Point mutations in an antibody Fv against a DUF4440 protein

The target was a DUF4440 domain-containing protein from Donghicola: MSIEDDRWRDEIEFWLSPSSFCKLRVAKDAVMVLPQARGIVHGADVLSVLGDADRWDQVSFSDEISLEHGDCFVLAYEARAEAEGRVYRALCSSTYCRSGDRWQMIAHHRNALD

The starting Fv, with heavy chain (HC) and light chain (LC) each numbered sequentially: VH: DVQLQESGPSLVKPSQTLSLTCSVTGDSVTMGIRSWIRKFPGNRLEYMGYVITSNIKSYNPSLKSRISITRDTSKNQYYLDLNSVTTEDTATYYCANFSLGYWGQGTLVTVSA VL: DIVLTQSPATLSVTPGNSVSLSCRASQSVEGYLHWYQQKSHESPRLLIKFASTRLSGIPSRFSGSGSGTDFTLSINSVETEDFGMYFCQQSYKTPYTFGGGTKLEIK

Predicted starting complex, target first:
């Protein structure tokens, strides 16, 4: 039961329940890079760019890499997400940082492969 | 149309290993959070552990080194192994895609001499 | 381990009336609290994720509220199909834990 295990579980929930995840685990000043959507998104706009319409029904990760550096934890991975016959693949990274005893996502990038 | 189904022995002797299979249809075992949960007599539920992505696993510390959760993507199955069982491991065992709330039917396993 | 205490243990209600089920955590779980229904001879069914997010296909008469340590599942205008066991579950900190359940039964 490690920080790494918790971050990968959080990352799965981010894809499957983005609205709830953003409210609970995304920092107010987080930055997201979503080149096939609205591009660079920050601040309050992060909560509106990933709502119920951006929820995936299923996701899996491959080529997983994690790095703990100080109070931050970085995930890098390839995602395959599915919903209603749609398939989405992307190379992704996320950065979580600890503030006190809480971990929050401060950065996320998705670069679609198709 | 996602379905999960547990299979395995219904009776296991103390000190043996309990081994269960979750067969998944309509979904891939590499997707989501693949979990094992058990329900003891008296309606107490215990989260046993999960596997996600290609290699990440997390186990309830109370089960410690007794538990192993593995998968076989070619069969679209994942597995529970619980070593050194006692009568206190008698329960109904469920597999679940925890994130989406899909559970199997459950299988009762009795641990008895 | 985080203990979830559900009350009441049994709740008798006439169909058409509304009820509230309580779940209290021994320490803050922030919003990582989920609600399940389990009817006789069935597997648990996830109703509410993250305190208040109703899953697709769950009737709107179910709603959840709360944060931190105190959480409520509300059922407005209970229907006969709603009778059964209700469990809360936290995913804030491993090991994840379930509450002891509330039995909803016909009055």
């Amino acid at each position: 039961m490690s920080i790494e295990d918790d971050r990968w579980r959080d990352e799965i929930e981010f894809w499957l329940s983005p609205s709830s995840f953003c409210k609970l685990r995304v920092a107010k000043d987080a930055v997201m890079v979503l080149p096939q959507a609205r591009g660079i998104v920050h601040g309050a706009d992060v909560l509106s760019v990933l709502g119920d319409a951006d929820r995936w029904d299923q996701v899996s990760f491959s080529d997983e890499i994690s790095l703990e550096h100080g109070d931050c934890f970085v995930l890098a991975y390839e995602a395959r997400a599915e919903a209603e016959g749609r398939v989405y693949r992307a190379l992704c990274s996320s950065t979580y940082c600890r503030s006190g005893d809480r971990w929050q996502m401060i950065a996320h990038h998705r670069n679609a492969l198709d | 149309d996602v379905q999960l189904q547990e299979s395995g022995p219904s009776l296991v002797k103390p000190s043996q290993t309990l081994s269960l299979t979750c067969s998944v249809t309509g979904d891939s075992v590499t997707m989501g959070i693949r979990s094992w949960i058990r329900k003891f007599p008296g309606n107490r539920l215990e989260y046993m552990g999960y596997v996600i992505t290609s290699n990440i696993k997390s186990y309830n510390p109370s089960l410690k080194s007794r538990i192993s959760i593995t998968r076989d993507t070619s069969k679209n199955q994942y597995y529970l192994d619980l070593n050194s069982v006692t009568t206190e491991d008698t329960a109904t065992y469920y597999c679940a895609n925890f994130s989406l709330g899909y559970w199997g039917q459950g299988t009762l396993v009795t641990v008895s001499a | 381990d985080i203990v979830l205490t559900q009350s009441p243990a049994t709740l008798s209600v006439t169909p058409g009336n509304s009820v509230s089920l309580s779940c209290r955590a021994s320490q803050s779980v922030e919003g990582y609290l989920h609600w399940y229904q389990q009817k006789s001879h069935e597997s648990p069914r996830l109703l509410i994720k993250f305190a208040s997010t109703r899953l697709s296909g769950i009737p709107s008469r179910f709603s959840g509220s709360g944060s931190g340590t105190d959480f409520t599942l509300s059922i407005n205008s209970v229907e006969t199909e709603d009778f059964g066991m209700y469990f809360c579950q936290q995913s804030y900190k491993t090991p994840y834990t379930f509450g002891g359940g509330t039995k909803l039964e016909i009055k």

All structures and effects on binding here are computed estimates, and none has been tested experimentally.

Round 1 made HC L100R in CDR-H3, and its predicted status was improved affinity over the starting sequence. The leucine had rested against target Q58, on a strand, while the arginine only grazed target D57 and Q58. A positive charge may have suited the acidic D57, but no salt bridge appeared, so the contacts did not really explain the gain. This variant became the parent sequence.

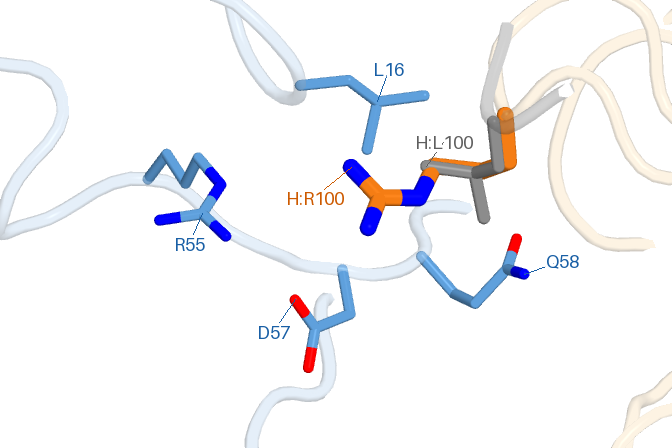
HC L100R near target D57 and Q58, with the old side chain gray, the new one orange and target residues blue. Dashes in these pictures mark polar contacts in a single prediction; the text follows the consensus of the predictions, so the two can differ.

Round 2 made LC Y96L in CDR-L3, which in silico raised affinity by a large margin. The tyrosine had both touched and hydrogen-bonded to target R9, on a helix. Leucine kept the nonpolar contact, and HC Y50 now supplied a hydrogen bond to R9. The smaller side chain probably let the arginine settle better between the two chains. The mutation was carried forward.

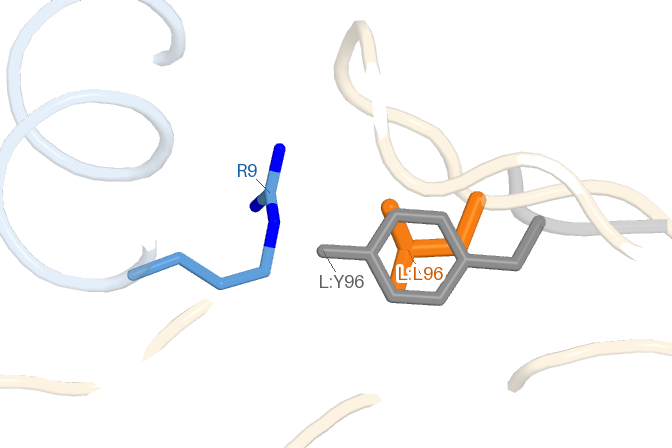
LC Y96L beside target R9.

Round 3 combined HC S99N with LC G31I and Y32Q. Benchmarked against the parent sequence, the variant ranked higher for predicted binding. In CDR-H3, asparagine kept the serine's hydrogen bond to target E13 and also reached target L16. In CDR-L1, isoleucine covered target S20, F21 and L24, where glycine had offered almost nothing. Glutamine preserved the tyrosine's hydrogen bonds to target D10 and R25 and touched F21.

Burying more of that hydrophobic helical patch plausibly outweighed the loss of a salt bridge between LC K49 and target E13, though no single mutation could be credited. All three joined the parent sequence.

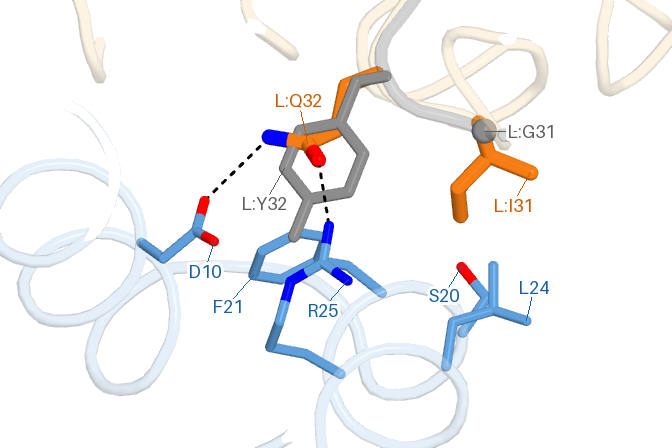
LC G31I and Y32Q with target D10, S20, F21, L24 and R25.

Round 4 tried HC I52E in CDR-H2, and the variant was predicted to bind far less avidly than the parent sequence. The isoleucine had sat against target W8 and I12. With glutamate, no reliable binding arrangement emerged, probably because burying a charge against two hydrophobic side chains is costly. Isoleucine stayed.

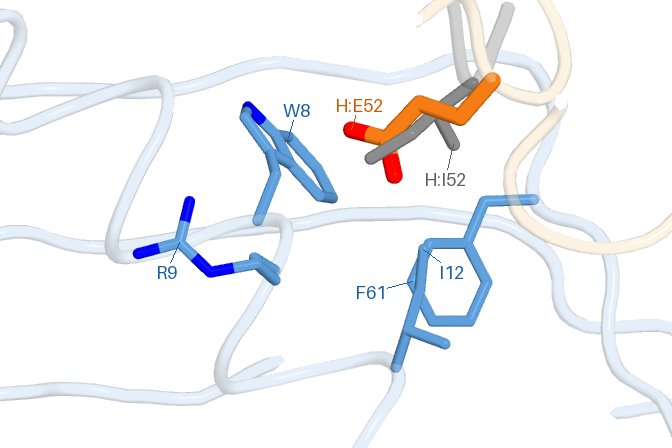
HC I52E with target W8, R9, I12 and F61.

Round 5 tested LC F50V in CDR-L2, and modelled affinity was greatly diminished. The phenylalanine ring had spanned target E13, S17, P18 and F21, whereas valine merely brushed target S20. LC I31 also lost hold of target S20 and F21, which suggested that the ring helped seat the neighboring loop. The mutation was dropped.

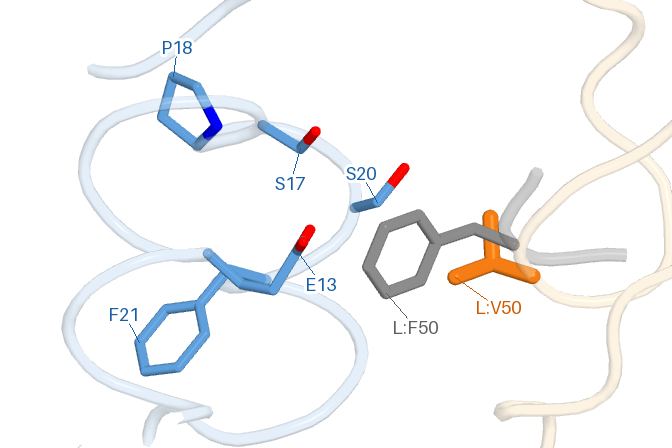
LC F50V with target E13, S17, P18, S20 and F21.

Round 6 tried HC R100Y, which in silico left affinity about unchanged. Arginine lay against target Q58 in the parent sequence, while tyrosine leaned on target D57 and hydrogen-bonded to its backbone. This looked like an even trade, and it suggested that a positive charge was not essential here. Arginine was retained.

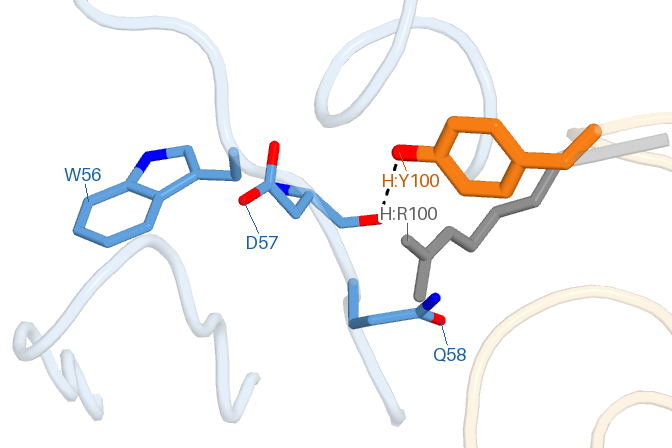
HC R100Y next to target W56, D57 and Q58.

Round 7 brought together HC I33Y, LC I31K and LC L96T, and ranked far below the parent sequence for predicted binding. In CDR-H1, tyrosine kept the isoleucine's contact with target I12 and added a hydrogen bond to target E13, but gave up target R9. The lysine left the hydrophobic patch, the threonine no longer held R9, and the Fv shifted on the target. Making two nonpolar contacts polar was a plausible cause, although the added bulk at HC 33 may have contributed. None was kept.

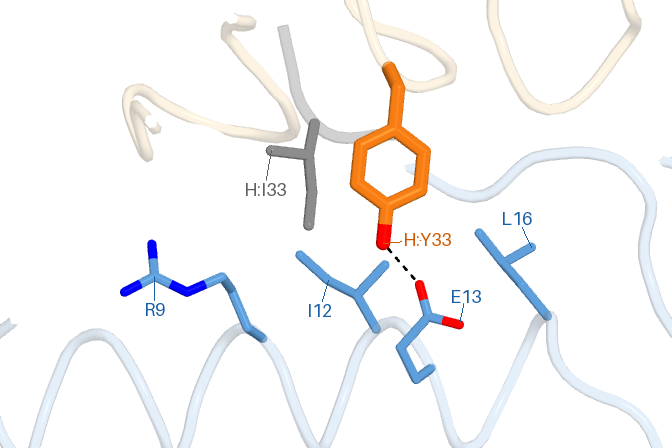
HC I33Y with target R9, I12, E13 and L16.

Round 8 introduced HC M31W, HC G32W and LC T53Y, giving a variant expected to bind less avidly than the parent sequence. In CDR-H1, HC W31 kept the methionine's contacts with target Q58, V59, S60 and E82 and added R80. HC W32 preserved the backbone hydrogen bond to target V59 and reached L16, D57 and Q58. LC Y53 touched target P18, as threonine had.

Elsewhere, however, HC N55 lost its hydrogen bond to target E64, and LC I31 slipped off target S20 and F21. The large rings may have gained local contact at the expense of overall fit, and the set was discarded.

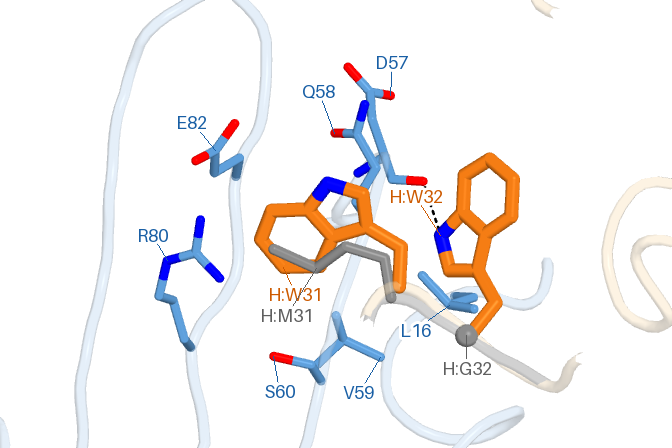
HC M31W and G32W with target L16, D57, Q58, V59, S60, R80 and E82.

Round 9 made HC S58Q in CDR-H2, and predicted affinity diminished. Serine had sat close to target D5 and hydrogen-bonded to it, but glutamine only skimmed target D5, D6 and R9. The longer side chain was probably unable to place its polar group at such short range. Serine stayed.

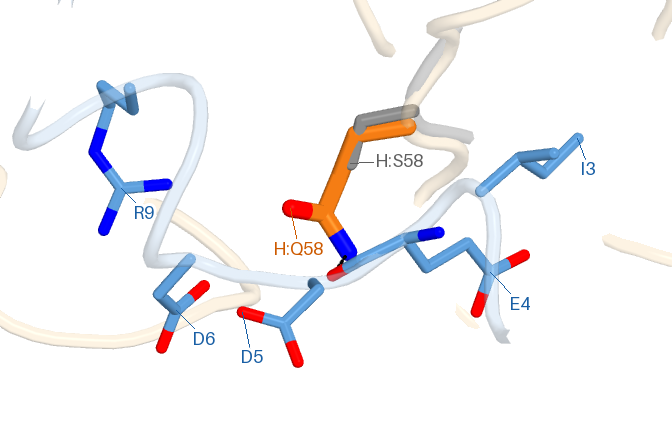
HC S58Q near target D5, D6 and R9.

Round 10 combined HC I52R, T53D and F98I, which in silico lowered affinity sharply. Arginine still touched target W8 but lost I12. Aspartate found a hydrogen bond to the backbone of target F61, yet put a negative charge beside target E64, to which threonine had hydrogen-bonded. HC 98 went from marginal contact with target E13 to nothing consistent. Charge repulsion and another charged residue at hydrophobic HC 52 were both plausible causes. The parent sequence stood.

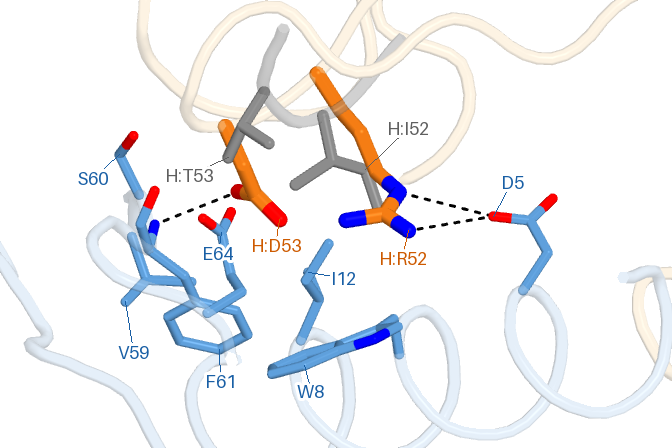
HC I52R and T53D with target W8, I12, F61 and E64.

Round 11 tested HC D27Y, HC M31F and LC F50L, a combination that ranked far lower than the parent sequence for modelled binding. In CDR-H1, tyrosine replaced a hydrogen bond to target Q58 with simple contact, and phenylalanine touched the same residues as methionine. LC L50 reached only target S20 and lost all of the ring's contacts. That echoed the valine result and made LC 50 a reasonable suspect, though it was not isolated here. None was carried forward.

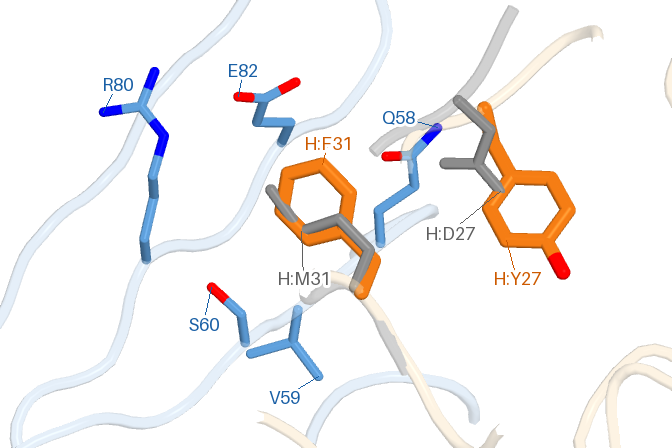
HC D27Y and M31F with target Q58, V59, S60, R80 and E82.

Round 12 tried HC R100F, and the variant was predicted to bind far less avidly than the parent sequence. Where arginine had lain against target Q58, phenylalanine gave no dependable model of the complex. Since tyrosine was tolerated and leucine ranked below arginine, this position may prefer a side chain with a polar tip. The contacts could not account for the size of the drop. Arginine remained.

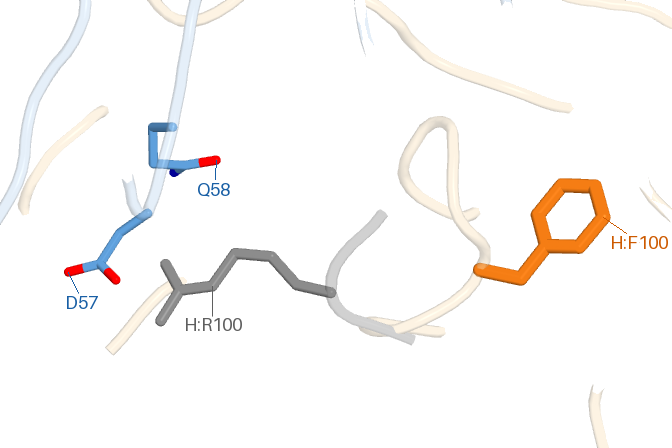
HC R100F laid onto the parent sequence's pose, near target D57 and Q58.

Round 13 made LC K93R in CDR-L3, with predicted affinity essentially retained. Lysine had been at the fringe of target D6 and R9, and arginine touched target M1 instead. A charge-preserving swap at the rim apparently mattered little, so lysine was kept.

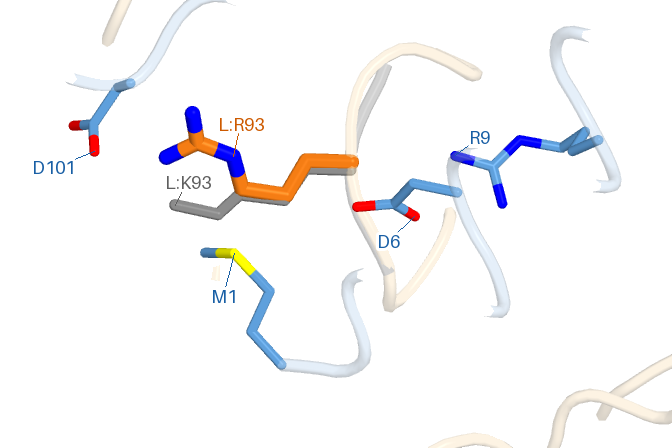
LC K93R with target M1, D6, R9 and D101.

Round 14 combined HC D27K, Y50E and K57R, which in silico lowered affinity. The lysine touched target Q58 without the aspartate's hydrogen bond. In CDR-H2, glutamate formed a salt bridge with target R9 in place of the tyrosine's hydrogen bond and close packing, while HC 57 stayed peripheral to target D5. HC I52 also lost target I12. The salt bridge apparently did not make up for these losses, and the set was dropped.

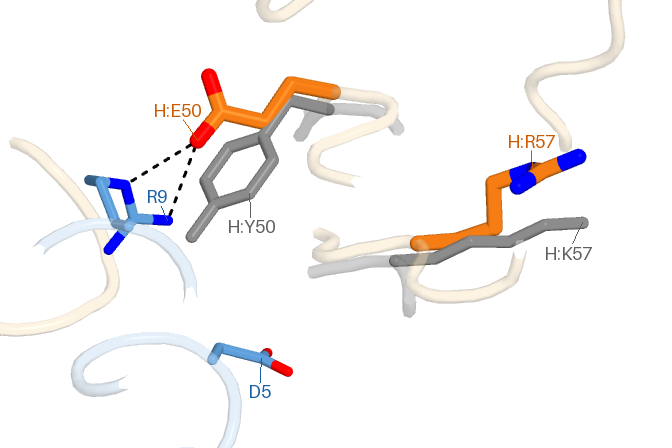
HC Y50E and K57R with target D5 and R9.

Round 15 tested LC Y92A in CDR-L3, which ranked below the parent sequence for predicted binding. The tyrosine's backbone had hydrogen-bonded to target R9, but alanine left only glancing contact with target D6 and R9. Because the lost bond came from the main chain, the side chain may have been helping to position the loop. Tyrosine stayed.

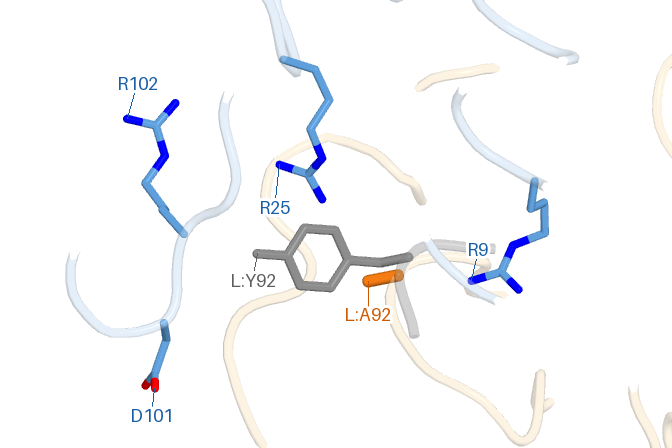
LC Y92A with target R9, R25, D101 and R102.

Round 16 introduced HC Y50W, HC T53R and LC F50Y, and the variant was expected to bind far less avidly than the parent sequence. Tryptophan touched target D5 and R9 but lacked the tyrosine's hydrogen bond to R9. Arginine lost the threonine's bond to target E64 and only grazed F61. LC Y50 hydrogen-bonded to target E13 but traded S17, P18 and F21 for S20 and L24, and LC I31 and Q32 both lost F21. Any of these changes could have contributed, and none was kept.

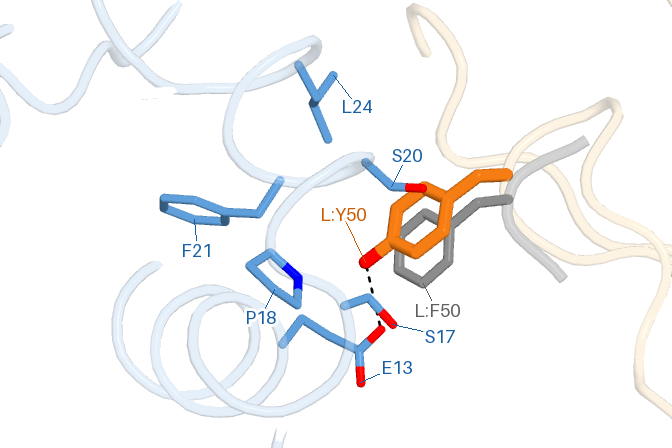
LC F50Y with target E13, S17, P18, S20, F21 and L24.

Round 17 made HC M31F, LC I31H and LC L96S, and modelled affinity was greatly diminished. Phenylalanine again matched the methionine's contacts. Histidine held only target L24, giving up S20 and F21, and serine made no stable contact where leucine had met target R9. As in round 7, polar residues at LC 31 and 96 accompanied a large loss, though their effects could not be separated. The parent sequence was unchanged.

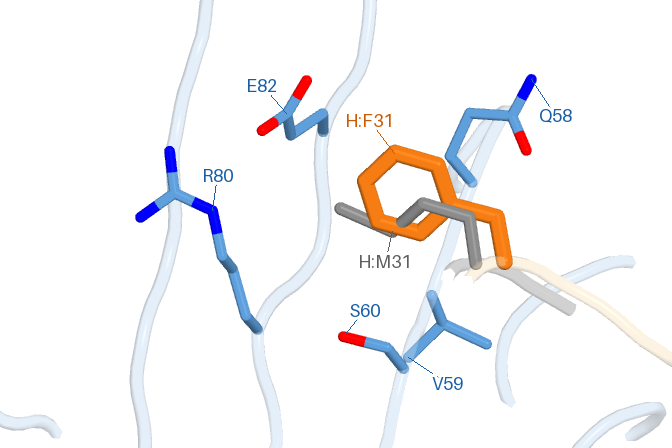
HC M31F with target Q58, V59, S60, R80 and E82.

Round 18 combined HC N55S, HC K57R and LC Y92H, which in silico lowered affinity. In CDR-H2, serine preserved the asparagine's hydrogen bond to target E64, and HC 57 again remained marginal. Histidine gained a hydrogen bond to target R25 but, like alanine, lost the backbone bond to target R9. LC I31 also came away from target S20 and F21. The shared loss at R9 pointed toward LC 92 without proving it, and the set was discarded.

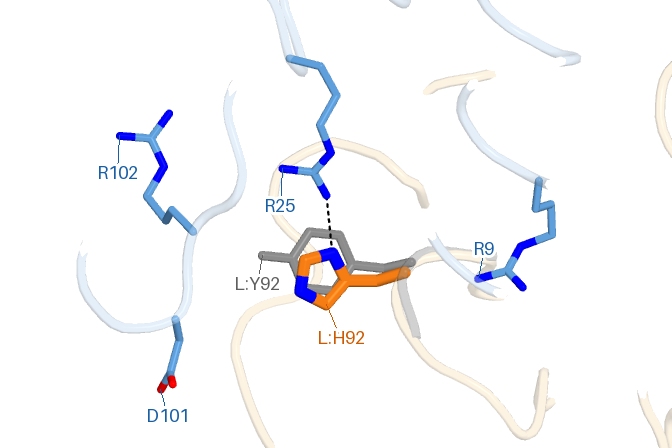
LC Y92H with target R9, R25, D101 and R102.

The best design overall came from round 3 and carried HC S99N and L100R with LC G31I, Y32Q and Y96L. It had a confidently modelled interface and was predicted to bind far better than the start: VH: DVQLQESGPSLVKPSQTLSLTCSVTGDSVTMGIRSWIRKFPGNRLEYMGYVITSNIKSYNPSLKSRISITRDTSKNQYYLDLNSVTTEDTATYYCANFNRGYWGQGTLVTVSA VL: DIVLTQSPATLSVTPGNSVSLSCRASQSVEIQLHWYQQKSHESPRLLIKFASTRLSGIPSRFSGSGSGTDFTLSINSVETEDFGMYFCQQSYKTPLTFGGGTKLEIK

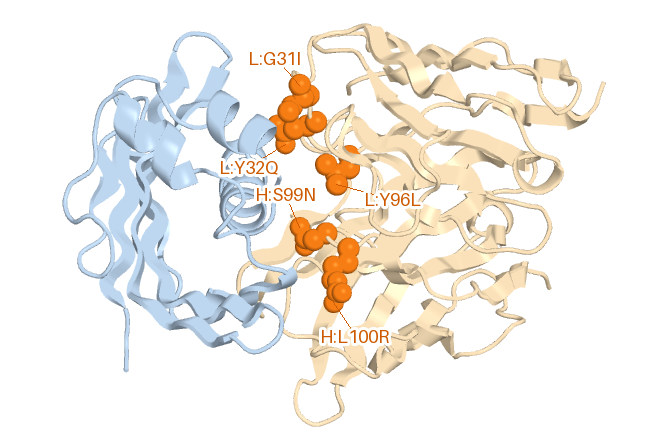
The final complex, with the target pale blue, the Fv pale orange and side chains that differ from the start as orange spheres.

The predictions favored a binder that enclosed target R9, with leucine at LC 96, tyrosine at HC 50 and backbone hydrogen bonds from CDR-L3, where tyrosine did best at LC 92. They also favored nonpolar cover on two patches: HC I33 and I52 over the area around target W8 and I12, and LC F50 and I31 over target P18, F21 and L24. Of the residues tried at LC 50, only phenylalanine held both P18 and F21.

Around that core, the models favored compact hydrogen-bonding side chains: HC S58 for target D5, HC T53 and N55 for target E64, HC N99 for target E13 and LC Q32 for target D10 and R25. LC E30 paired with target R25 and R102. Along the target's strand, HC G32 bonded to the V59 backbone, HC D27 bonded to Q58, and HC 100 did best as arginine or tyrosine.

The predictions argued against charge at HC 52, a small side chain at LC 50 or 92, glutamine at HC 58 and phenylalanine at HC 100. On the weaker evidence of combined mutations, they also disfavored polar residues at LC 31 and 96, an acid beside target E64 and extra bulk in CDR-H1.